# Mutating a nanobody against a SiaC family protein

The target is a SiaC family regulatory phosphoprotein domain-containing protein from Persicobacter.

Target sequence: MRFVGRSIPEDARAFFTKVTDWLKEYLENPAPTTRVIFQLEYMNTSSSKCFVDMLKMLEVVHQDATDVTLVWYYDEEDEDMEDTGEDFKNMFEFPVELRGVDDLLQRPFDL

Starting nanobody, numbered sequentially along the chain: DVQLVESGGGLVQPGGSLRLSCAASESSFSKYPMAWYRQGPGEQRELVAVIGRKGRTAYADSVKGRFTISRDNAKNMVYLLMSNLRPEDTAVYYCNRGGGEPWGQGTQVTVSS

The predicted pose of the binder on its target:
Amino acid sequence: MRFVGRSIPEDARAFFTKVTDWLKEYLENPAPTTRVIFQLEYMNTSSSKCFVDMLKMLEVVHQDATDVTLVWYYDEEDEDMEDTGEDFKNMFEFPVELRGVDDLLQRPFDL
Amino acid sequence: DVQLVESGGGLVQPGGSLRLSCAASESSFSKYPMAWYRQGPGEQRELVAVIGRKGRTAYADSVKGRFTISRDNAKNMVYLLMSNLRPEDTAVYYCNRGGGEPWGQGTQVTVSS
Repeated sequence: MRFVGRSIPEDARAFFTKVTDWLKEYLENPAPTTRVIFQLEYMNTSSSKCFVDMLKMLEVVHQDATDVTLVWYYDEEDEDMEDTGEDFKNMFEFPVELRGVDDLLQRPFDL
Repeated sequence: DVQLVESGGGLVQPGGSLRLSCAASESSFSKYPMAWYRQGPGEQRELVAVIGRKGRTAYADSVKGRFTISRDNAKNMVYLLMSNLRPEDTAVYYCNRGGGEPWGQGTQVTVSS
């Protein structure tokens, strides 16, 4: 599962309805491991809440149906996005890996 | 298709308690995480609590310590025990598998003095 781009659309409700629909189907037969990759330049408060809710759905299946890892890529010069990643790291029981890079949107990572 | 029927809502005073129930028709119910969502007037639907198939739980910050989600896989039931209720808990409560369509009718909880 991968979220790449400058930001989440301004109408976050429509976007996250699609994400939750996908997640419902995925959790019927998840892969043995689930990697969540974030490569976003910006995340507003409403999107952050939606991501937290999505990640709580994954947290309750972590080390049961699937082993969950979050990899949080951020611009190494962007302290706000680094701080957001640290908040996520402290919030969840599954591993959260923070990776500062200088080429955030030039390529997908962890292919 | 899973049919989900919520019940147990009502009018309750602040500080009171309610227990919501969710009946599922599908015999494979025990394979899936289940969740409670709520939607207040004019608000978007929000996650309240989620429970994994083996009983691991997670809660929204606004209800942590006051609400308890549980499940009985033998009866295909999910419950939400709500304690120390506040007016801001007033909403229609829905149970769901994963937060997507379809949604049931929900059960109304009104917290008012």

Every structure and binding outcome here is computed, not measured.

## CDR3 and CDR2

True or false: compared with the starting design, our first reference, Gly98Pro in CDR3 changes predicted binding very little?

Result: True. Glycine only grazes target Thr20, Lys24 and Met57. Proline rests against Met57, but binder Val50 loses its contact there, so the changes may cancel. The reference stays.

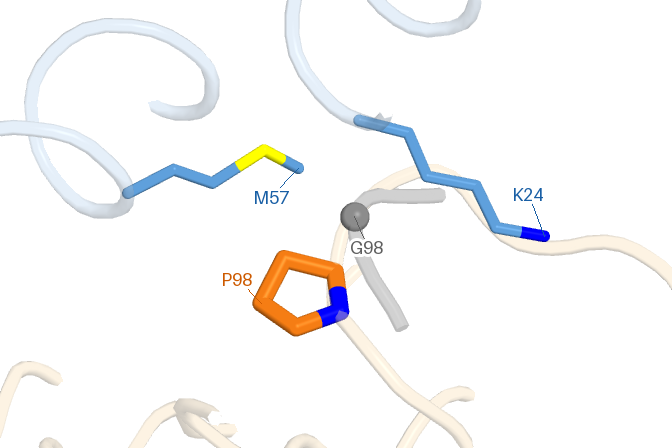
Gly98Pro near target Lys24 and Met57, with the old side chain gray, the new one orange and target residues blue. Each close-up shows one of several predicted models, with close polar atoms joined by dashes; the text follows the consensus of the predictions, so the two can differ.

Up, down or flat: predicted binding after Lys54His in CDR2?

Result: Flat. Lysine lies against target Asp64 and forms a salt bridge, while histidine offers a hydrogen bond instead. Either polar partner seems to suit this acidic loop residue, and the reference is unchanged.

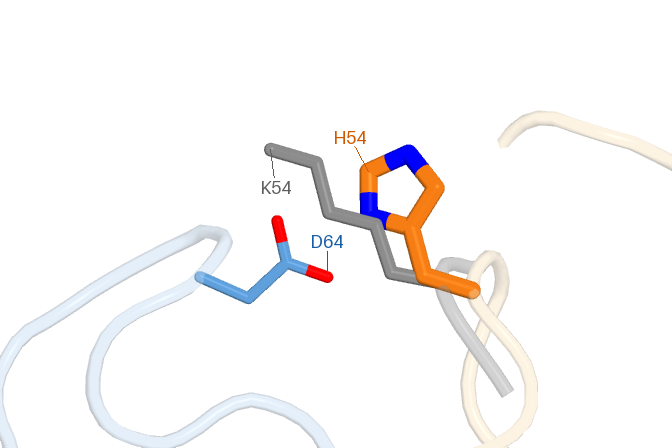
Lys54His beside target Asp64.

Would a candidate with Ala58Phe in CDR2 outcompete the reference?

Result: No, it is predicted to lose badly. Alanine sits against target Lys56, and with phenylalanine the model finds no reliable binding arrangement. The ring probably needs more room than this spot offers.

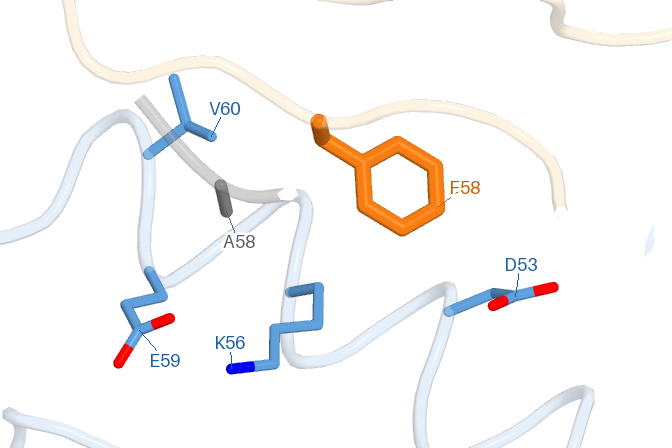
Ala58Phe with target Asp53, Lys56, Glu59 and Val60.

What is the expected binding outcome of Gly98Pro together with Gly100Ser in CDR3?

Result: Likely improved, and this candidate becomes the reference. Proline again takes over the Met57 contact from Val50. Glycine at 100 brushes target Asp21 and Lys24, and serine brushes only Lys24. Binder Tyr32 gains a hydrogen bond to target Glu28, and Arg97 gains one to the target's Lys24 backbone, while binder Glu101 loses its bond to Lys24. Since proline alone makes little difference, the gain points to serine or the pairing, perhaps through a change in loop shape.

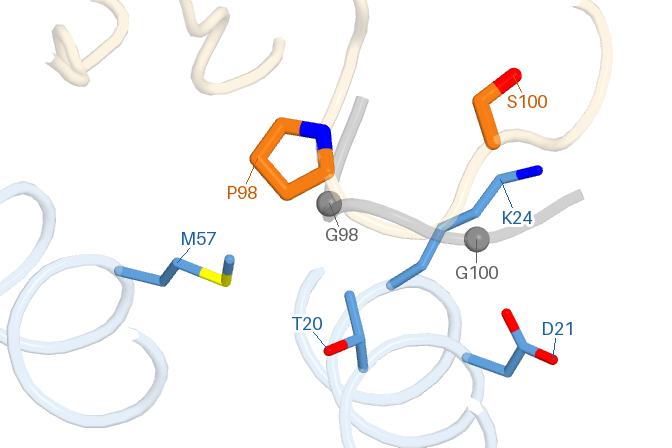
Gly98Pro and Gly100Ser with target Thr20, Asp21, Lys24 and Met57.

True or false: Val50Thr in CDR2 leaves predicted binding much as it is?

Result: False; it deteriorates sharply. Valine nestles against target Lys56 and Val60, whereas the threonine candidate cannot be placed with confidence. The two residues are similar in shape, so the likely problem is a hydroxyl in a nonpolar contact.

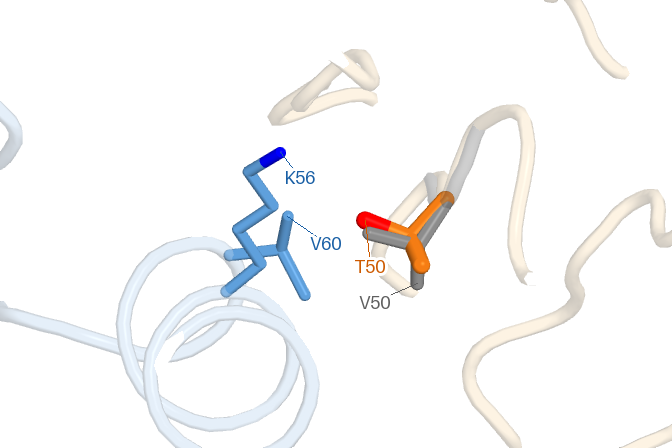
Val50Thr overlaid on the reference pose, near target Lys56 and Val60.

## CDR3 at position 100

Up, down or flat: predicted binding after Ser100Thr?

Result: Far down. Serine makes only glancing contact with target Lys24, yet one added methyl leaves the complex unresolved. The contacts do not explain this, though branching near the backbone may disturb the loop.

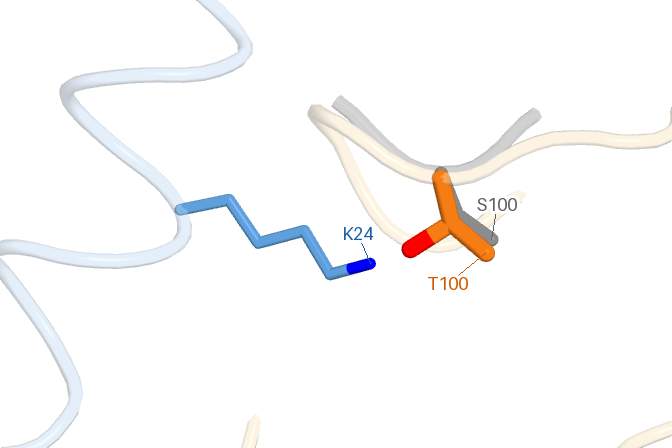
Ser100Thr overlaid on the reference pose, beside target Lys24.

Would Ser100Tyr outcompete the reference?

Result: No, it is expected to fall far behind. Tyrosine keeps a hydroxyl but adds a large ring near target Lys24, and no dependable pose emerges. Size may matter more here than hydrogen bonding.

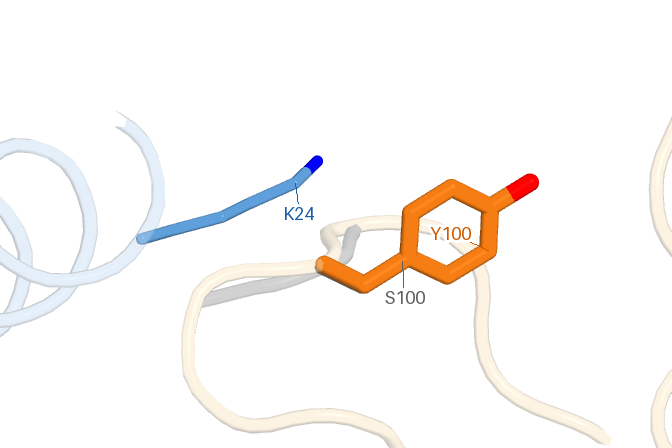
Ser100Tyr overlaid on the reference pose, beside target Lys24.

How is Ser100Glu expected to bind relative to the reference?

Result: Likely much worse. Glutamate could in principle pair with target Lys24, but the model settles on no convincing complex. Threonine, tyrosine and glutamate differ in chemistry and are all larger than serine, which suggests a size limit. Ser100 stays.

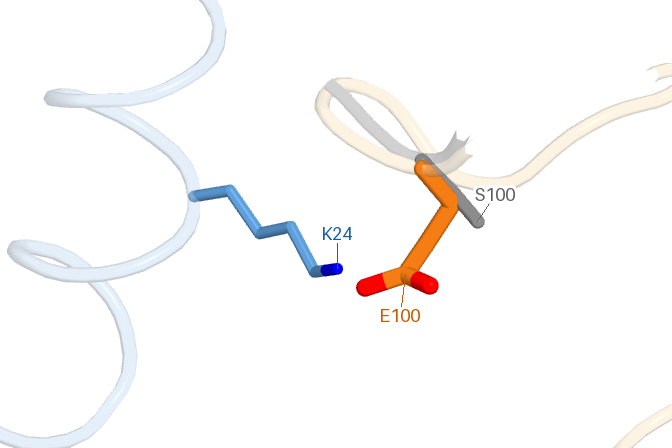
Ser100Glu overlaid on the reference pose, beside target Lys24.

## CDR2 and CDR3 position 99

True or false: Arg53Lys in CDR2 barely alters predicted binding?

Result: False; it deteriorates greatly. Arginine leans on target Asp64 and forms a salt bridge with it. Lysine preserves the charge but yields no trustworthy pose, so arginine's reach or its broad guanidinium group may matter.

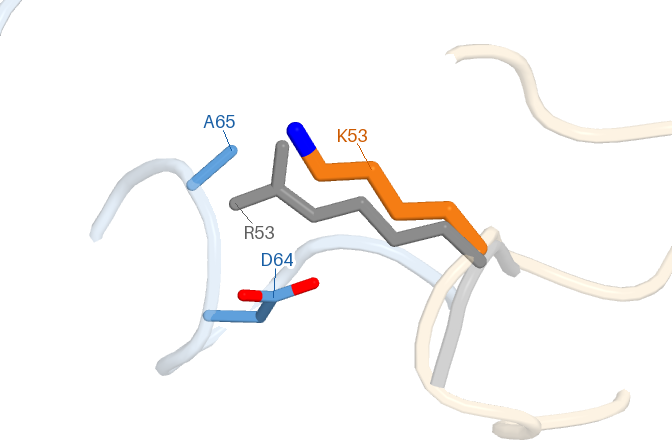
Arg53Lys overlaid on the reference pose, near target Asp64 and Ala65.

Up, down or flat: predicted binding after Gly99Phe in CDR3?

Result: Down. Glycine skims target Thr20, Asp21 and Lys24, while phenylalanine presses against Thr20, Leu23, Leu27 and Met57. Binder Leu47 and Val50 also reach Met57. However, Tyr32 lets go of target Glu28, and Arg97 loses its bond to the target's Lys24 backbone. Fitting the ring may shift the interface at a cost that outweighs the extra hydrophobic contact.

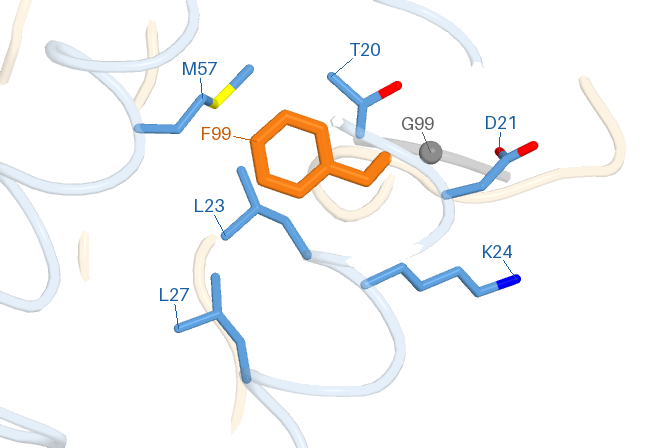
Gly99Phe with target Thr20, Leu23, Lys24, Leu27 and Met57.

Would Tyr59Arg in CDR2 outcompete the reference?

Result: No, it is predicted to lose heavily, with no credible pose. Tyr59 bonds to target Lys56 through its backbone, which arginine could also do, so the contacts leave this unexplained. The ring may support the nanobody's own structure.

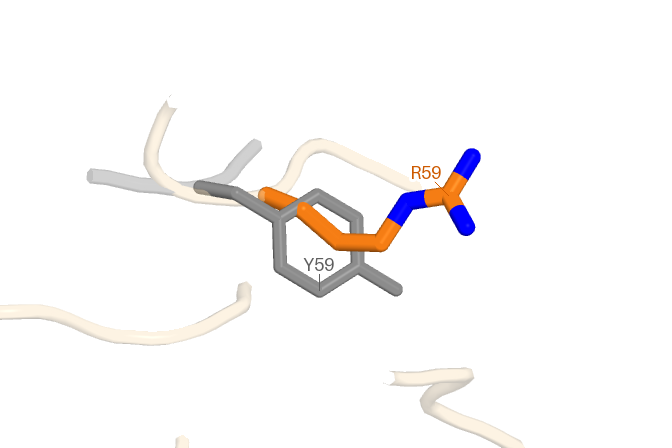
Tyr59Arg, with no target residue close enough to be drawn.

What binding outcome is expected from Arg56Lys in the binder's CDR2?

Result: Likely improved, making this the new reference. Like arginine, lysine touches target Val60, hydrogen-bonds to the His62 backbone and forms a salt bridge with Glu93. It also packs against Glu93, suggesting that the slimmer side chain fits more snugly beside this acid.

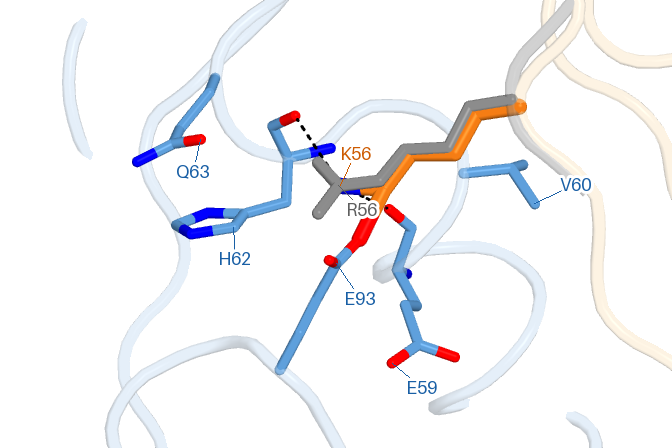
Binder Arg56Lys with target Glu59, Val60, His62 and Glu93.

True or false: Tyr59Lys in CDR2 plus Gly99Pro in CDR3 has little effect on predicted binding?

Result: False; it deteriorates severely. Lys59 retains the backbone bond to target Lys56, and proline turns glycine's light touch into packing with target Thr20, Leu23, Lys24 and Met57. Meanwhile binder Tyr32 parts from target Glu28, and binder Lys56 stops packing against target Glu93. Neither mutation is tested alone, so either or both could be responsible.

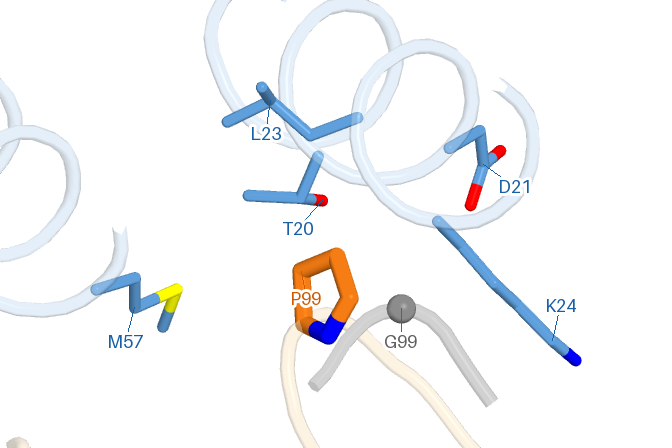
Gly99Pro with target Thr20, Asp21, Leu23, Lys24 and Met57.

## CDR1 and CDR2 position 58

Up, down or flat: predicted binding after Tyr32Pro in CDR1?

Result: Steeply down. Tyrosine lies against target Glu28 and hydrogen-bonds to it, while proline makes no lasting contact. Binder Arg97 also loses its bond to the target's Lys24 backbone, and binder Lys56 its packing with target Glu93. Such scattered losses suggest that the ring helps position the loops.

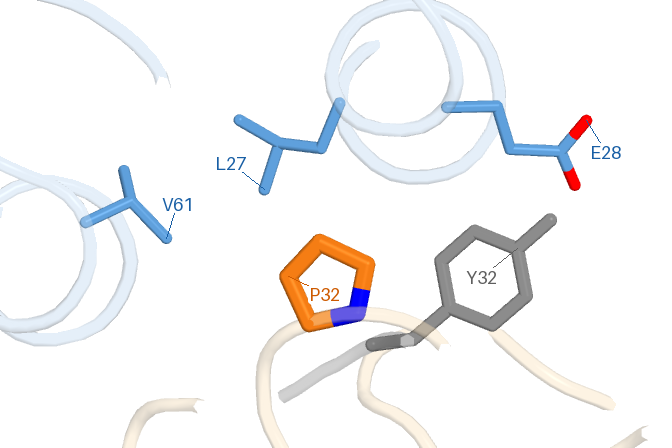
Tyr32Pro with target Leu27, Glu28 and Val61.

Would Ala58Val in CDR2 outcompete the reference?

Result: No, it is expected to lose by a wide margin. Replacing alanine's small contact with target Lys56 leaves the binding arrangement uncertain. As with phenylalanine, crowding is the likely cause, even from this modest enlargement.

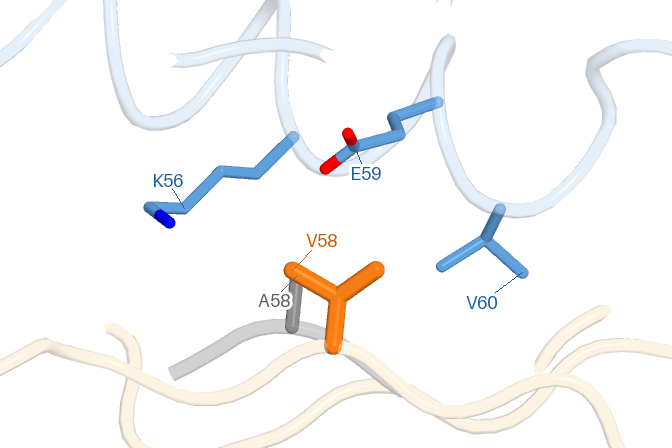
Ala58Val with target Lys56, Glu59 and Val60.

What is the expected binding outcome of Tyr32Asp with Pro33Lys, both in CDR1?

Result: Likely far worse, with no reliable complex. In the reference, Tyr32 meets target Glu28, and Pro33 rests on target Val60 and Val61. The mutations would put an acid beside an acid and a charge against a nonpolar patch. Both are plausible liabilities, but this candidate cannot separate them.

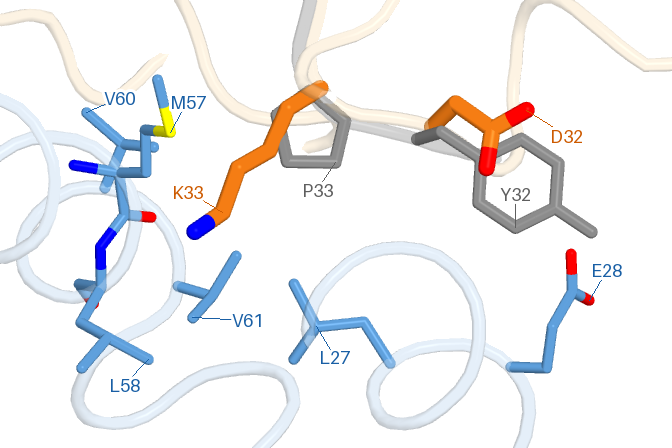
Tyr32Asp and Pro33Lys overlaid on the reference pose, with target Leu27, Glu28, Met57, Val60 and Val61.

True or false: Tyr32Lys in CDR1 changes predicted binding very little?

Result: False; it deteriorates drastically. Lysine might seem a natural partner for target Glu28, yet the model cannot dock this candidate convincingly. Opposite charge apparently does not replace the shape and support of tyrosine's ring.

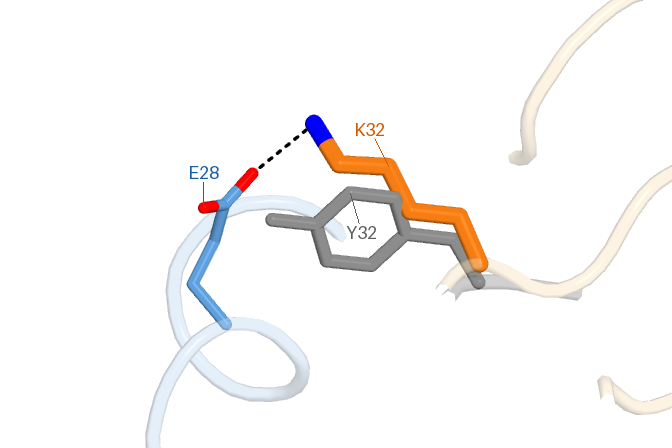
Tyr32Lys beside target Glu28.

Up, down or flat: predicted binding after Pro33Leu in CDR1?

Result: Up, and this candidate becomes the reference. Leucine keeps proline's contacts with target Val60 and Val61 and extends to Leu27 and Met57, probably covering the hydrophobic patch more fully. The gain comes even though binder Tyr32 loses its contacts with target Glu28 and Arg53 stops packing on target Asp64, so those contacts are apparently not indispensable.

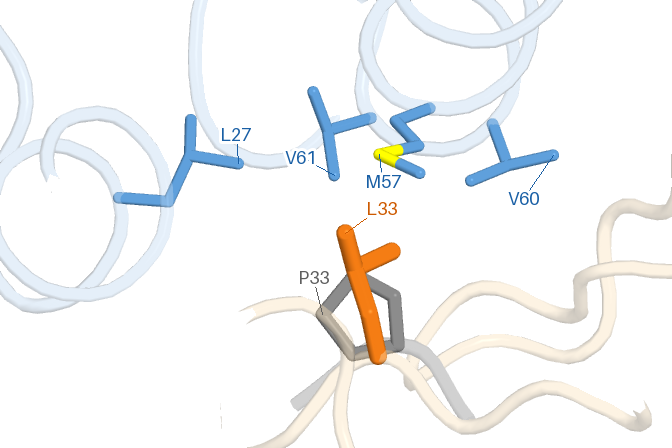
Pro33Leu with target Leu27, Met57, Val60 and Val61.

## What this target wants from a binder

The best design carries Pro33Leu, Arg56Lys, Gly98Pro and Gly100Ser. It is predicted to bind far better than the start, with moderate confidence in the modelled interface.

Final sequence: DVQLVESGGGLVQPGGSLRLSCAASESSFSKYLMAWYRQGPGEQRELVAVIGRKGKTAYADSVKGRFTISRDNAKNMVYLLMSNLRPEDTAVYYCNRPGSEPWGQGTQVTVSS

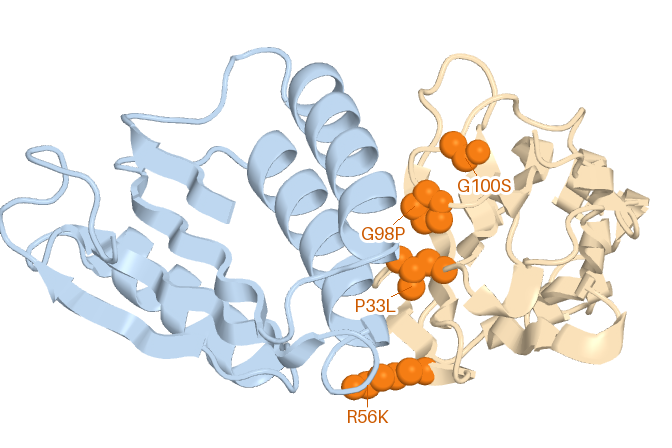
The final complex, with the target pale blue, the binder pale orange and the side chains that differ from the start as orange spheres.

The predictions favor nonpolar side chains on the target's helical patch of Leu27, Met57, Val60 and Val61. Binder Leu33 spans it, with Val50 and Pro98 alongside.

Around that patch, they favor polar partners for the target's charges. Binder Lys56 meets target Glu93 and the backbone of Glu59 and His62, Arg97 meets target Glu28 and the Lys24 backbone, and lysine or histidine at binder position 54 suits target Asp64. Framework residues add untested contacts: Gln44 and Arg45 with target Arg13, Glu46 with target Lys49, and Leu47 with target Asp53.

The predictions also favor keeping binder Ala58, Gly99 and Ser100 small, and retaining Tyr32, Arg53 and Tyr59, although the final contacts do not show why those three side chains matter. They argue against a hydroxyl at position 50, bulk added merely to gain contacts, and charges chosen only because an opposite charge lies nearby.